The target is a calcineurin-like phosphoesterase domain-containing protein from Actinomycetes bacterium, and the binder is a nanobody of 114 residues. The site poses a mixed chemical problem. Greasy target side chains (Tyr122, Leu124, Leu148, Val159, Val161, Ile190, Met236, Leu238) lie beside charged Arg187 and Asp188, and much of the surface is loop, whose exposed backbone can form hydrogen bonds. A binder has to cover the grease without leaving the polar groups unsatisfied. All structures and outcomes here come from computation; nobody has measured them. Numbering simply counts along each chain and follows no antibody scheme.

Target sequence: MIAIISDIHSNIQALKAVLKELEGVDEIWSLGDLVGYGPNPNEVIDILKGKLSISLAGNHDKGAIGKIDMSDFTKDAAQAIFFTQKELSSENKRYLEELPTTQTSKRFTLAHGAPGENEWEYILSYESALYNFDQFKTPWCFVGHTHLPVVFSKKAPHVLVPQEDEAIKLDSADKLIINPGSVGQPRDGIAKSSYALLDEKKNEFVLKRVDYDISATQEAMEKRGLPKNLIERLSMGL

Starting binder sequence: QVQLVETGGGLVQPGGSLRLSCTASGFEYFIPVLTWYRQAPGKQRELVAVINIRAGYTNYTDSVRGRFTISRDNTKNMVYLQMNSLKPEDTAVYYCNVVFDDSWGQGTQVTVSS

Co-folded model of the target and the binder:
Amino acid sequence: MIAIISDIHSNIQALKAVLKELEGVDEIWSLGDLVGYGPNPNEVIDILKGKLSISLAGNHDKGAIGKIDMSDFTKDAAQAIFFTQKELSSENKRYLEELPTTQTSKRFTLAHGAPGENEWEYILSYESALYNFDQFKTPWCFVGHTHLPVVFSKKAPHVLVPQEDEAIKLDSADKLIINPGSVGQPRDGIAKSSYALLDEKKNEFVLKRVDYDISATQEAMEKRGLPKNLIERLSMGL
Amino acid sequence: QVQLVETGGGLVQPGGSLRLSCTASGFEYFIPVLTWYRQAPGKQRELVAVINIRAGYTNYTDSVRGRFTISRDNTKNMVYLQMNSLKPEDTAVYYCNVVFDDSWGQGTQVTVSS
């Protein structure tokens, strides 16, 4: 059993709620954006160190270590990244600096935004997915970045939005691009942490949602002076 | 290119009702979430309501909860905001938006005054 988590965004309350559900899993894979937006960047990195079999860097992780031009972020995102840059310990900055942006493991390709050359790409349409099916060699690809649970199938040209607890089969004859949604900042209008469980024996995955203490996260964000819009969005799933 | 058109605004007395409509077209990509925002003069744009159009899930900011209802007509690809028990503090330009689209429509003005 492998857990696929993404876009944790410094939300320690959401991460703890998810990790409590992951007791007994064999591996945890992170698709990146460990930090950004949220109030607890060091705590997220500290609790995850030594628990992740795969850990990728996302765009906010790169922003937090000064590797991305701040003009590429919205005003609110940039303010949160500036907070994160000041808050991160030297040790945790070094952890983020060493993270890869893509990785292949078993029959999966993993990337934060997309497996192709354009690492800024949101995969939100079937057209974008069609282009990206040619950008990896494995049967299946996990991506994050959009904070939206979604599945694109090469054989069945439509977008599937996975439902909580619904098993989705992995067919080796059908390339898939799969997004598990966001642990720390769901954006599909459902204010519950999102992640995926991969069952290698059954060749299927299941989308999971878990409640977390949103108010505690919002209170911590207020104390740290983070933008009001980023605080209010959490309870709306945006 | 996504195009968003808001309609249904107007002048109404306190305690009155209005129904706003949002028509969204030009989607090159699928997004299951539509939101309503509002912006009062001199203030930042703020969240009002959200709908996940696949799951039927809705949510509201505390200031409108119990007074406003967001809904969807699947047959017409339209989203509505029913606003009841309107207060002067609800006066704003109302915008609909989809997640990940930086495009904003012209909005529709709602004015609540006696």

What happens in trial 1, when two CDR2 mutations, Arg54 to Glu and Tyr57 to Val, enter the starting design together?

Result: The double mutant is a better predicted binder and becomes the incumbent, carrying both mutations. Binder Arg54 lies against target Val161, and Glu54 still does. Tyr57 touches target Gly189 and Ile190, while the smaller Val57 keeps only Ile190. Binder Asn59 also loses its hydrogen bond to the backbone of target Ser235. These contacts don't explain the gain, and the trial can't divide it between the two mutations.

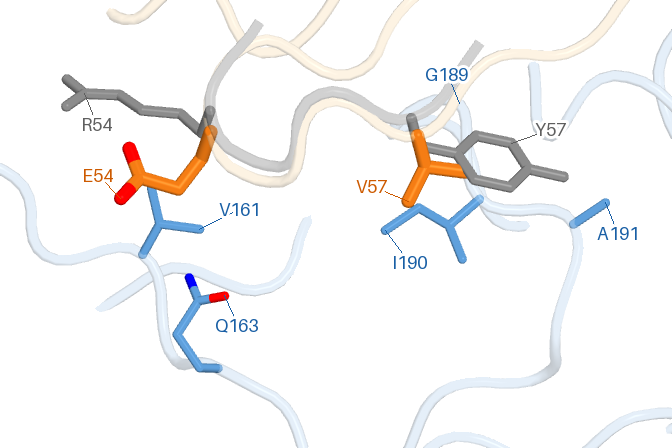
Close-up of Arg54 to Glu and Tyr57 to Val, with old side chains gray, new ones orange and target residues, including Val161, Gly189 and Ile190, blue. Only one of the repeated predictions is pictured each time, with dashes for its possible hydrogen bonds; a bond that most other predictions lack is treated as absent in the text.

Does the binder gain from two more tyrosines in trial 2, through Pro32 to Tyr in CDR1 and Phe100 to Tyr in CDR3?

Result: The pair scores above the incumbent and replaces it, so both tyrosines are carried forward. Pro32 touches only target Leu148; Tyr32 also reaches Val161 and Asp188 and hydrogen-bonds to the backbone of Pro149. Phe100 sits among target Tyr122, Leu124, Thr146, Leu148 and Arg187. Tyr100 stays in that pocket and adds hydrogen bonds to Arg187 and to the backbone of Thr146. A likely reason is that tyrosine pairs an aromatic face with a polar hydroxyl, which suits a surface both greasy and polar.

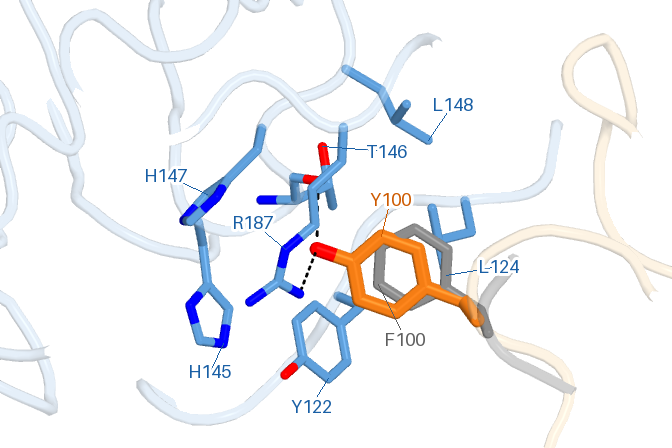
Close-up of Phe100 to Tyr, with target residues including Tyr122, Leu124, Thr146, Leu148 and Arg187.

How does the interface respond in trial 3 to Val33 to Ser in CDR1 combined with Asn59 to Tyr in CDR2?

Result: This combination is predicted to be severely damaging, and the incumbent stays. Before the change, Val33 rests against target Asp188, while Asn59 touches Met236 and hydrogen-bonds to the backbone of Ser235. Afterwards the model can't place either new side chain reliably, so there are no new contacts to reason from. Tyrosine is much bulkier than asparagine and may not fit, but the two mutations can't be separated here.

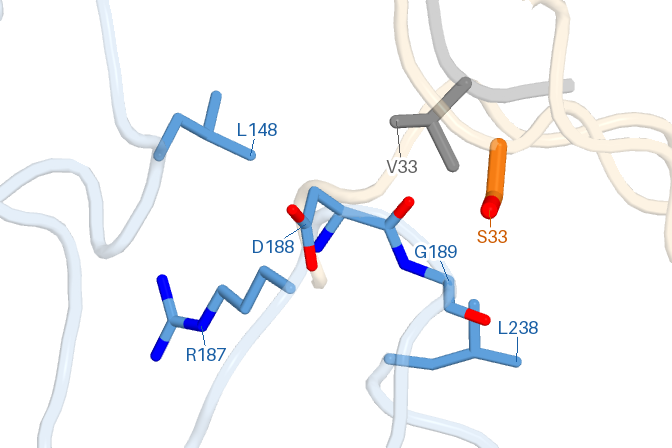
Close-up of Val33 to Ser, with target residues including Asp188, Gly189 and Leu238.

Can an acid do the work of the CDR3 tyrosine in trial 4, where Tyr100 to Glu is the only mutation?

Result: The predicted effect is strongly negative, and the incumbent is kept. Tyr100 fills a pocket formed by target Tyr122, Leu124, Thr146 and Leu148, with hydrogen bonds to Arg187 and to the backbone of Thr146. Glu100 has no dependable modelled position. Glutamate could in principle attract Arg187, but it has no aromatic ring to cover the greasy neighbors, which probably costs more.

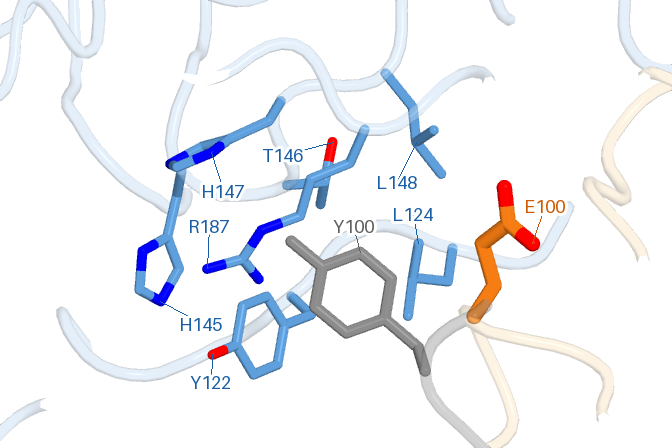
Close-up of Tyr100 to Glu, the variant laid onto the earlier design's pose, with target residues including Tyr122, Leu148 and Arg187.

What if trial 5 puts a positive charge in CDR1 and removes a negative one from CDR2, with Tyr32 to Arg and Glu54 to Gln?

Result: The change is predicted to be tolerated, scoring about level, so the incumbent stays. Arg32 keeps the hydrogen bond to the backbone of target Pro149 and the contact with Val161, but gives up Leu148 and Asp188. Gln54 touches Val161 just as Glu54 does. Nearby, Phe30 loses its backbone hydrogen bond with target Leu124, while Asn59 gains one to the backbone of Gly189. Gains and losses may roughly cancel.

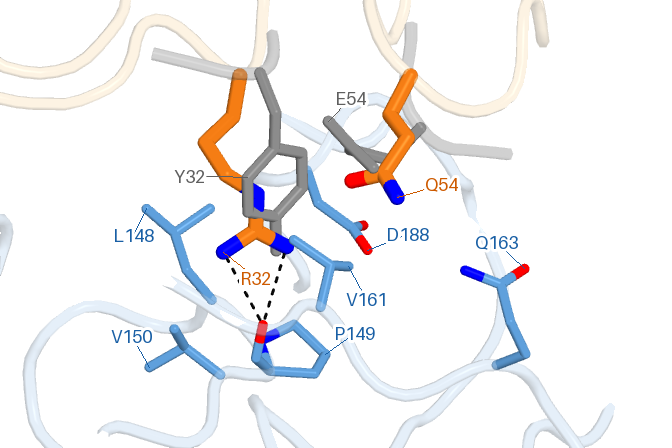
Close-up of Tyr32 to Arg and Glu54 to Gln, with target residues including Leu148, Pro149, Val161 and Asp188.

Are two CDR1 tyrosines needed at once? Trial 6 tests Tyr29 to Lys with Tyr32 to Asn.

Result: Predicted affinity hardly moves, and the incumbent remains. That is surprising given the contacts. Tyr29 covers target Leu124, whereas Lys29 settles on nothing. Tyr32 touches Leu148, Val161 and Asp188 and bonds to the backbone of Pro149, whereas Asn32 only grazes Val161. The backbone hydrogen bond between Phe30 and target Leu124 goes too. The contact list doesn't explain why so much loss costs so little.

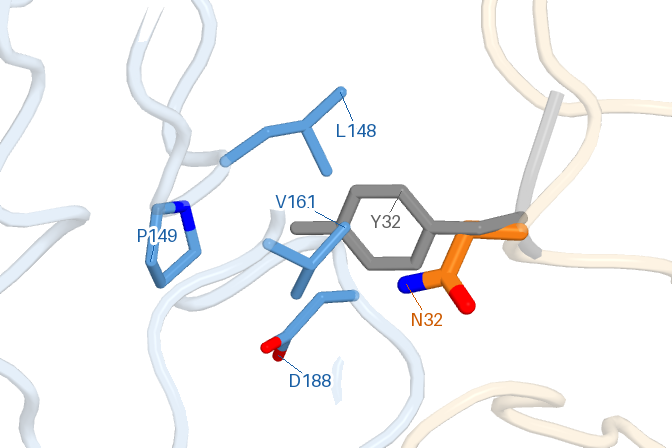
Close-up of Tyr32 to Asn, with target residues Leu148, Pro149, Val161 and Asp188.

Would a charge be accepted beside the target's valines? Trial 7 joins Phe30 to Asp in CDR1 with Asn59 to Tyr in CDR2.

Result: The double mutant is a far poorer predicted binder, and the incumbent holds. Phe30 covers target Val159 and Val161 and shares a backbone hydrogen bond with Leu124; Asp30 keeps only Val159. Tyr59 touches Ser235 and Met236 but lacks asparagine's hydrogen bond to the Ser235 backbone. A charged aspartate is plausibly a poor match for valines, though the blame can't be divided between the two mutations.

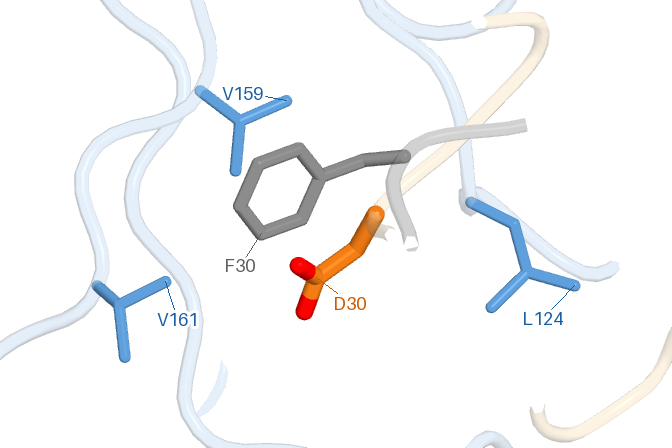
Close-up of Phe30 to Asp, with target residues Leu124, Val159 and Val161.

Can a residue that faces away from the target matter? Trial 8 makes Leu34 to Tyr, in CDR1.

Result: The mutation is expected to enhance affinity, and Tyr34 joins the incumbent. Neither Leu34 nor Tyr34 keeps any steady contact with the target, so the interface doesn't explain the gain. An effect inside the binder itself is possible, but nothing here shows it.

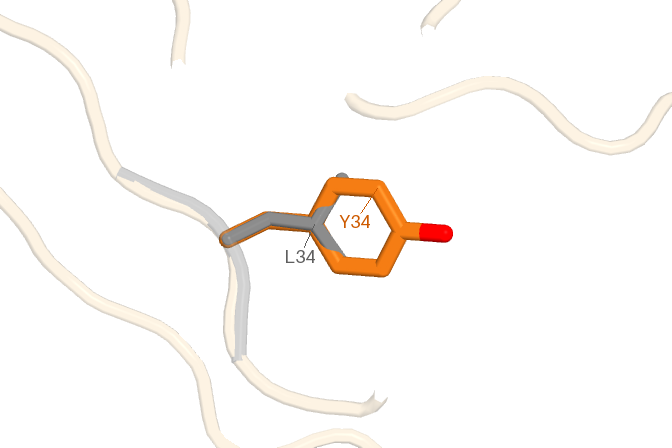
Close-up of Leu34 to Tyr, with no target residue near enough to be drawn.

Is there room for a large aromatic ring in the middle of CDR2? Trial 9 tries Asn52 to Tyr.

Result: The prediction falls far below the incumbent, which stays. Asn52 hydrogen-bonds to the backbone of target Asp188. Tyr52 can't be placed with confidence, so its contacts are unknown. The likeliest objection is size, as tyrosine is far larger than the compact, polar asparagine.

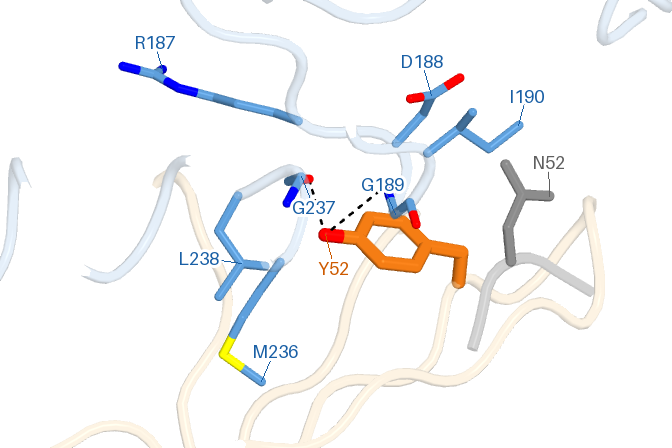
Close-up of Asn52 to Tyr, with target residues including Asp188, Gly189, Ile190 and Leu238.

Can a smaller aromatic ring replace the CDR1 tyrosine? Trial 10 makes Tyr32 to His alone.

Result: Histidine is predicted to be highly damaging, and the incumbent keeps Tyr32. Of tyrosine's contacts with target Leu148, Val161 and Asp188, only Val161 remains, and the hydrogen bond to the Pro149 backbone is gone. That loss fits a decline but not its size, since Asn32 in trial 6 loses as much and comes out level.

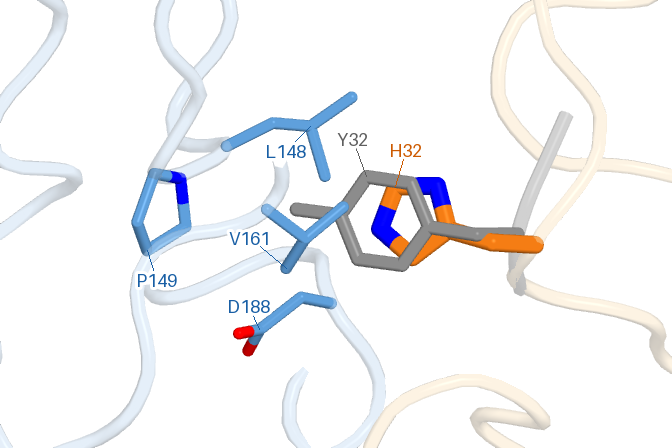
Close-up of Tyr32 to His, with target residues Leu148, Pro149, Val161 and Asp188.

What follows in trial 11 if CDR1 loses a large side chain and gains an acid, through Tyr32 to Ala and Thr35 to Glu?

Result: The pair scores far below the incumbent, which is unchanged. Ala32 is too short to hold any of tyrosine's contacts. Glu35 still touches target Leu238, as Thr35 does, but a charge beside a greasy leucine is probably unwelcome. Either mutation, or both, could be responsible.

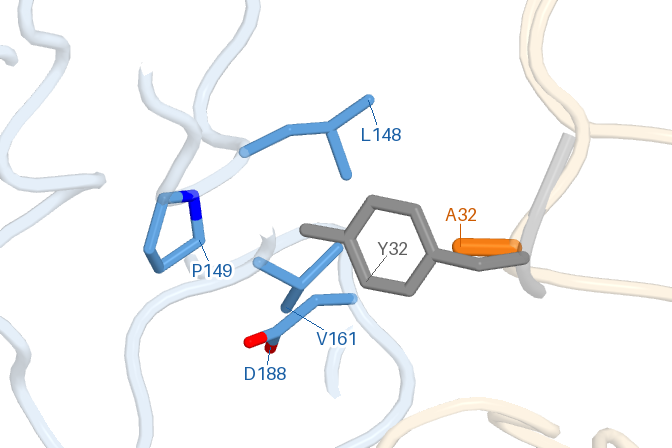
Close-up of Tyr32 to Ala, with target residues Leu148, Pro149, Val161 and Asp188.

Does reaching further from CDR2 help? Trial 12 swaps a tiny side chain for a long charged one, Ala55 to Lys.

Result: Lysine is expected to reduce affinity, and the incumbent stays. Yet the contacts grow: Ala55 only brushes target Gln163 and Ile190, while Lys55 lies firmly against both and hydrogen-bonds to the backbone of Pro162. The contacts therefore don't explain the result. One possible cost is holding a long, flexible side chain still.

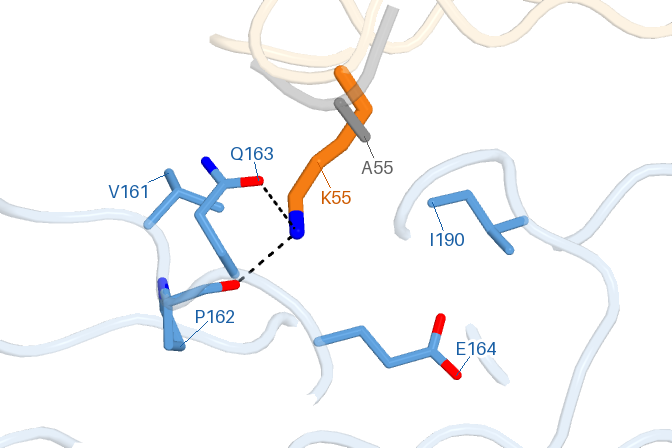
Close-up of Ala55 to Lys, with target residues including Pro162, Gln163 and Ile190.

Can new charge pairs pay for a lost aromatic ring? Trial 13 combines Ala55 to Arg in CDR2 with Tyr100 to Asp in CDR3.

Result: The combination is a poorer predicted binder, so the incumbent is retained. Arg55 gains a salt bridge with target Glu164, a hydrogen bond to Gln163 and contact with Ile190, though it sits near the like charge of Arg209. Asp100 forms salt bridges with target Arg187 and Arg233 but abandons Tyr122, Leu124, Thr146 and Leu148. The added charge pairs seem not to make up for that lost cover.

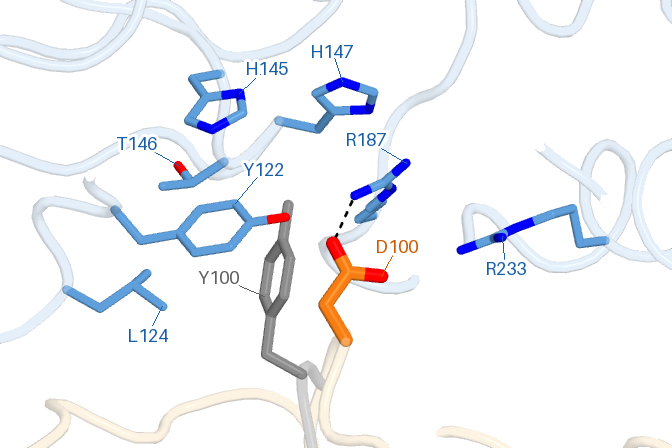
Close-up of Tyr100 to Asp, with target residues including Tyr122, Leu124, Arg187 and Arg233.

Does glutamate fare differently in CDR3 when CDR1 gains a hydroxyl? Trial 14 pairs Phe30 to Tyr with Tyr100 to Glu.

Result: The predicted effect is negative, and the incumbent stands. Tyr30 still covers target Val159 and Val161 but loses the backbone hydrogen bond with Leu124. Glu100 makes a salt bridge with Arg187 and touches nothing else. As with aspartate, a charge pair probably can't replace the broad contact of an aromatic ring.

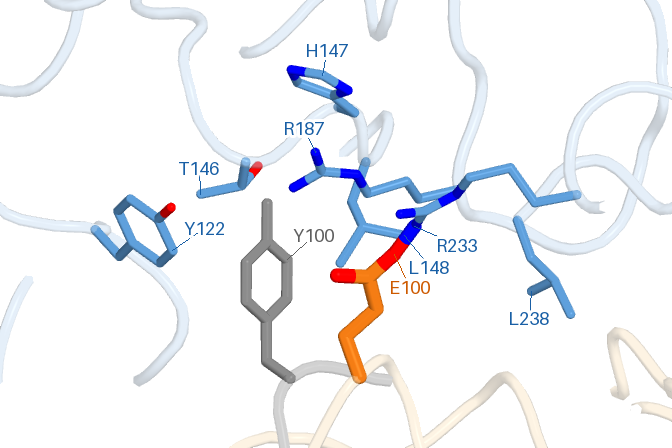
Close-up of Tyr100 to Glu, with target residues including Tyr122, Thr146, Leu148 and Arg187.

Will shorter polar side chains serve in CDR2? Trial 15 makes Asn52 to Thr and Glu54 to Ser.

Result: This pair is predicted to be strongly damaging, and the incumbent is kept. Thr52 touches target Gly189 but lacks asparagine's hydrogen bond to the Asp188 backbone. Ser54 is too short to hold Val161, and Val57 loses Ile190. The missing hydrogen bond probably matters, but the two mutations aren't tested apart.

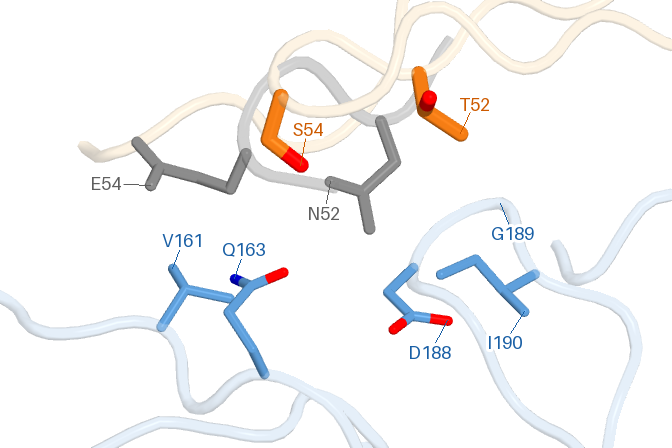
Close-up of Asn52 to Thr and Glu54 to Ser, with target residues including Val161, Asp188, Gly189 and Ile190.

Which design leads after all these trials? It is the incumbent from trial 8, with Pro32 to Tyr, Leu34 to Tyr, Arg54 to Glu, Tyr57 to Val and Phe100 to Tyr, and it is predicted to be far better than the starting design.

Best design sequence: QVQLVETGGGLVQPGGSLRLSCTASGFEYFIYVYTWYRQAPGKQRELVAVINIEAGVTNYTDSVRGRFTISRDNTKNMVYLQMNSLKPEDTAVYYCNVVYDDSWGQGTQVTVSS

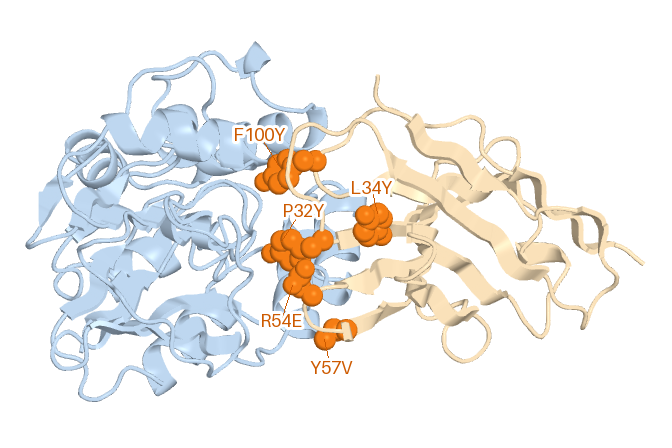
The whole final complex, with the target pale blue, the binder pale orange and the side chains that differ from the start shown as orange spheres.

What, then, does this target want from a binder? The predictions most clearly favor tyrosine at position 100, where an aromatic ring covers Tyr122, Leu124 and Leu148 while the hydroxyl suits Arg187 and the Thr146 backbone. Every acid tried there loses, including glutamate on its own. They also favor asparagine at position 52, bonded to the Asp188 backbone: tyrosine alone is far worse, and threonine fails in a pair. Asparagine at 59 looks worth keeping, though tyrosine there is tested only alongside other mutations. The same doubt applies to phenylalanine at 30, against the valines. Position 32 is less clear: tyrosine makes the most contacts and histidine does badly, yet arginine and asparagine come out level in pairs. Position 55 favors small alanine over lysine, while tyrosine at 34 helps without touching the target. What the predictions advise against is trading aromatic cover for charge, forcing bulk into position 52, or assuming that more contacts always mean better binding.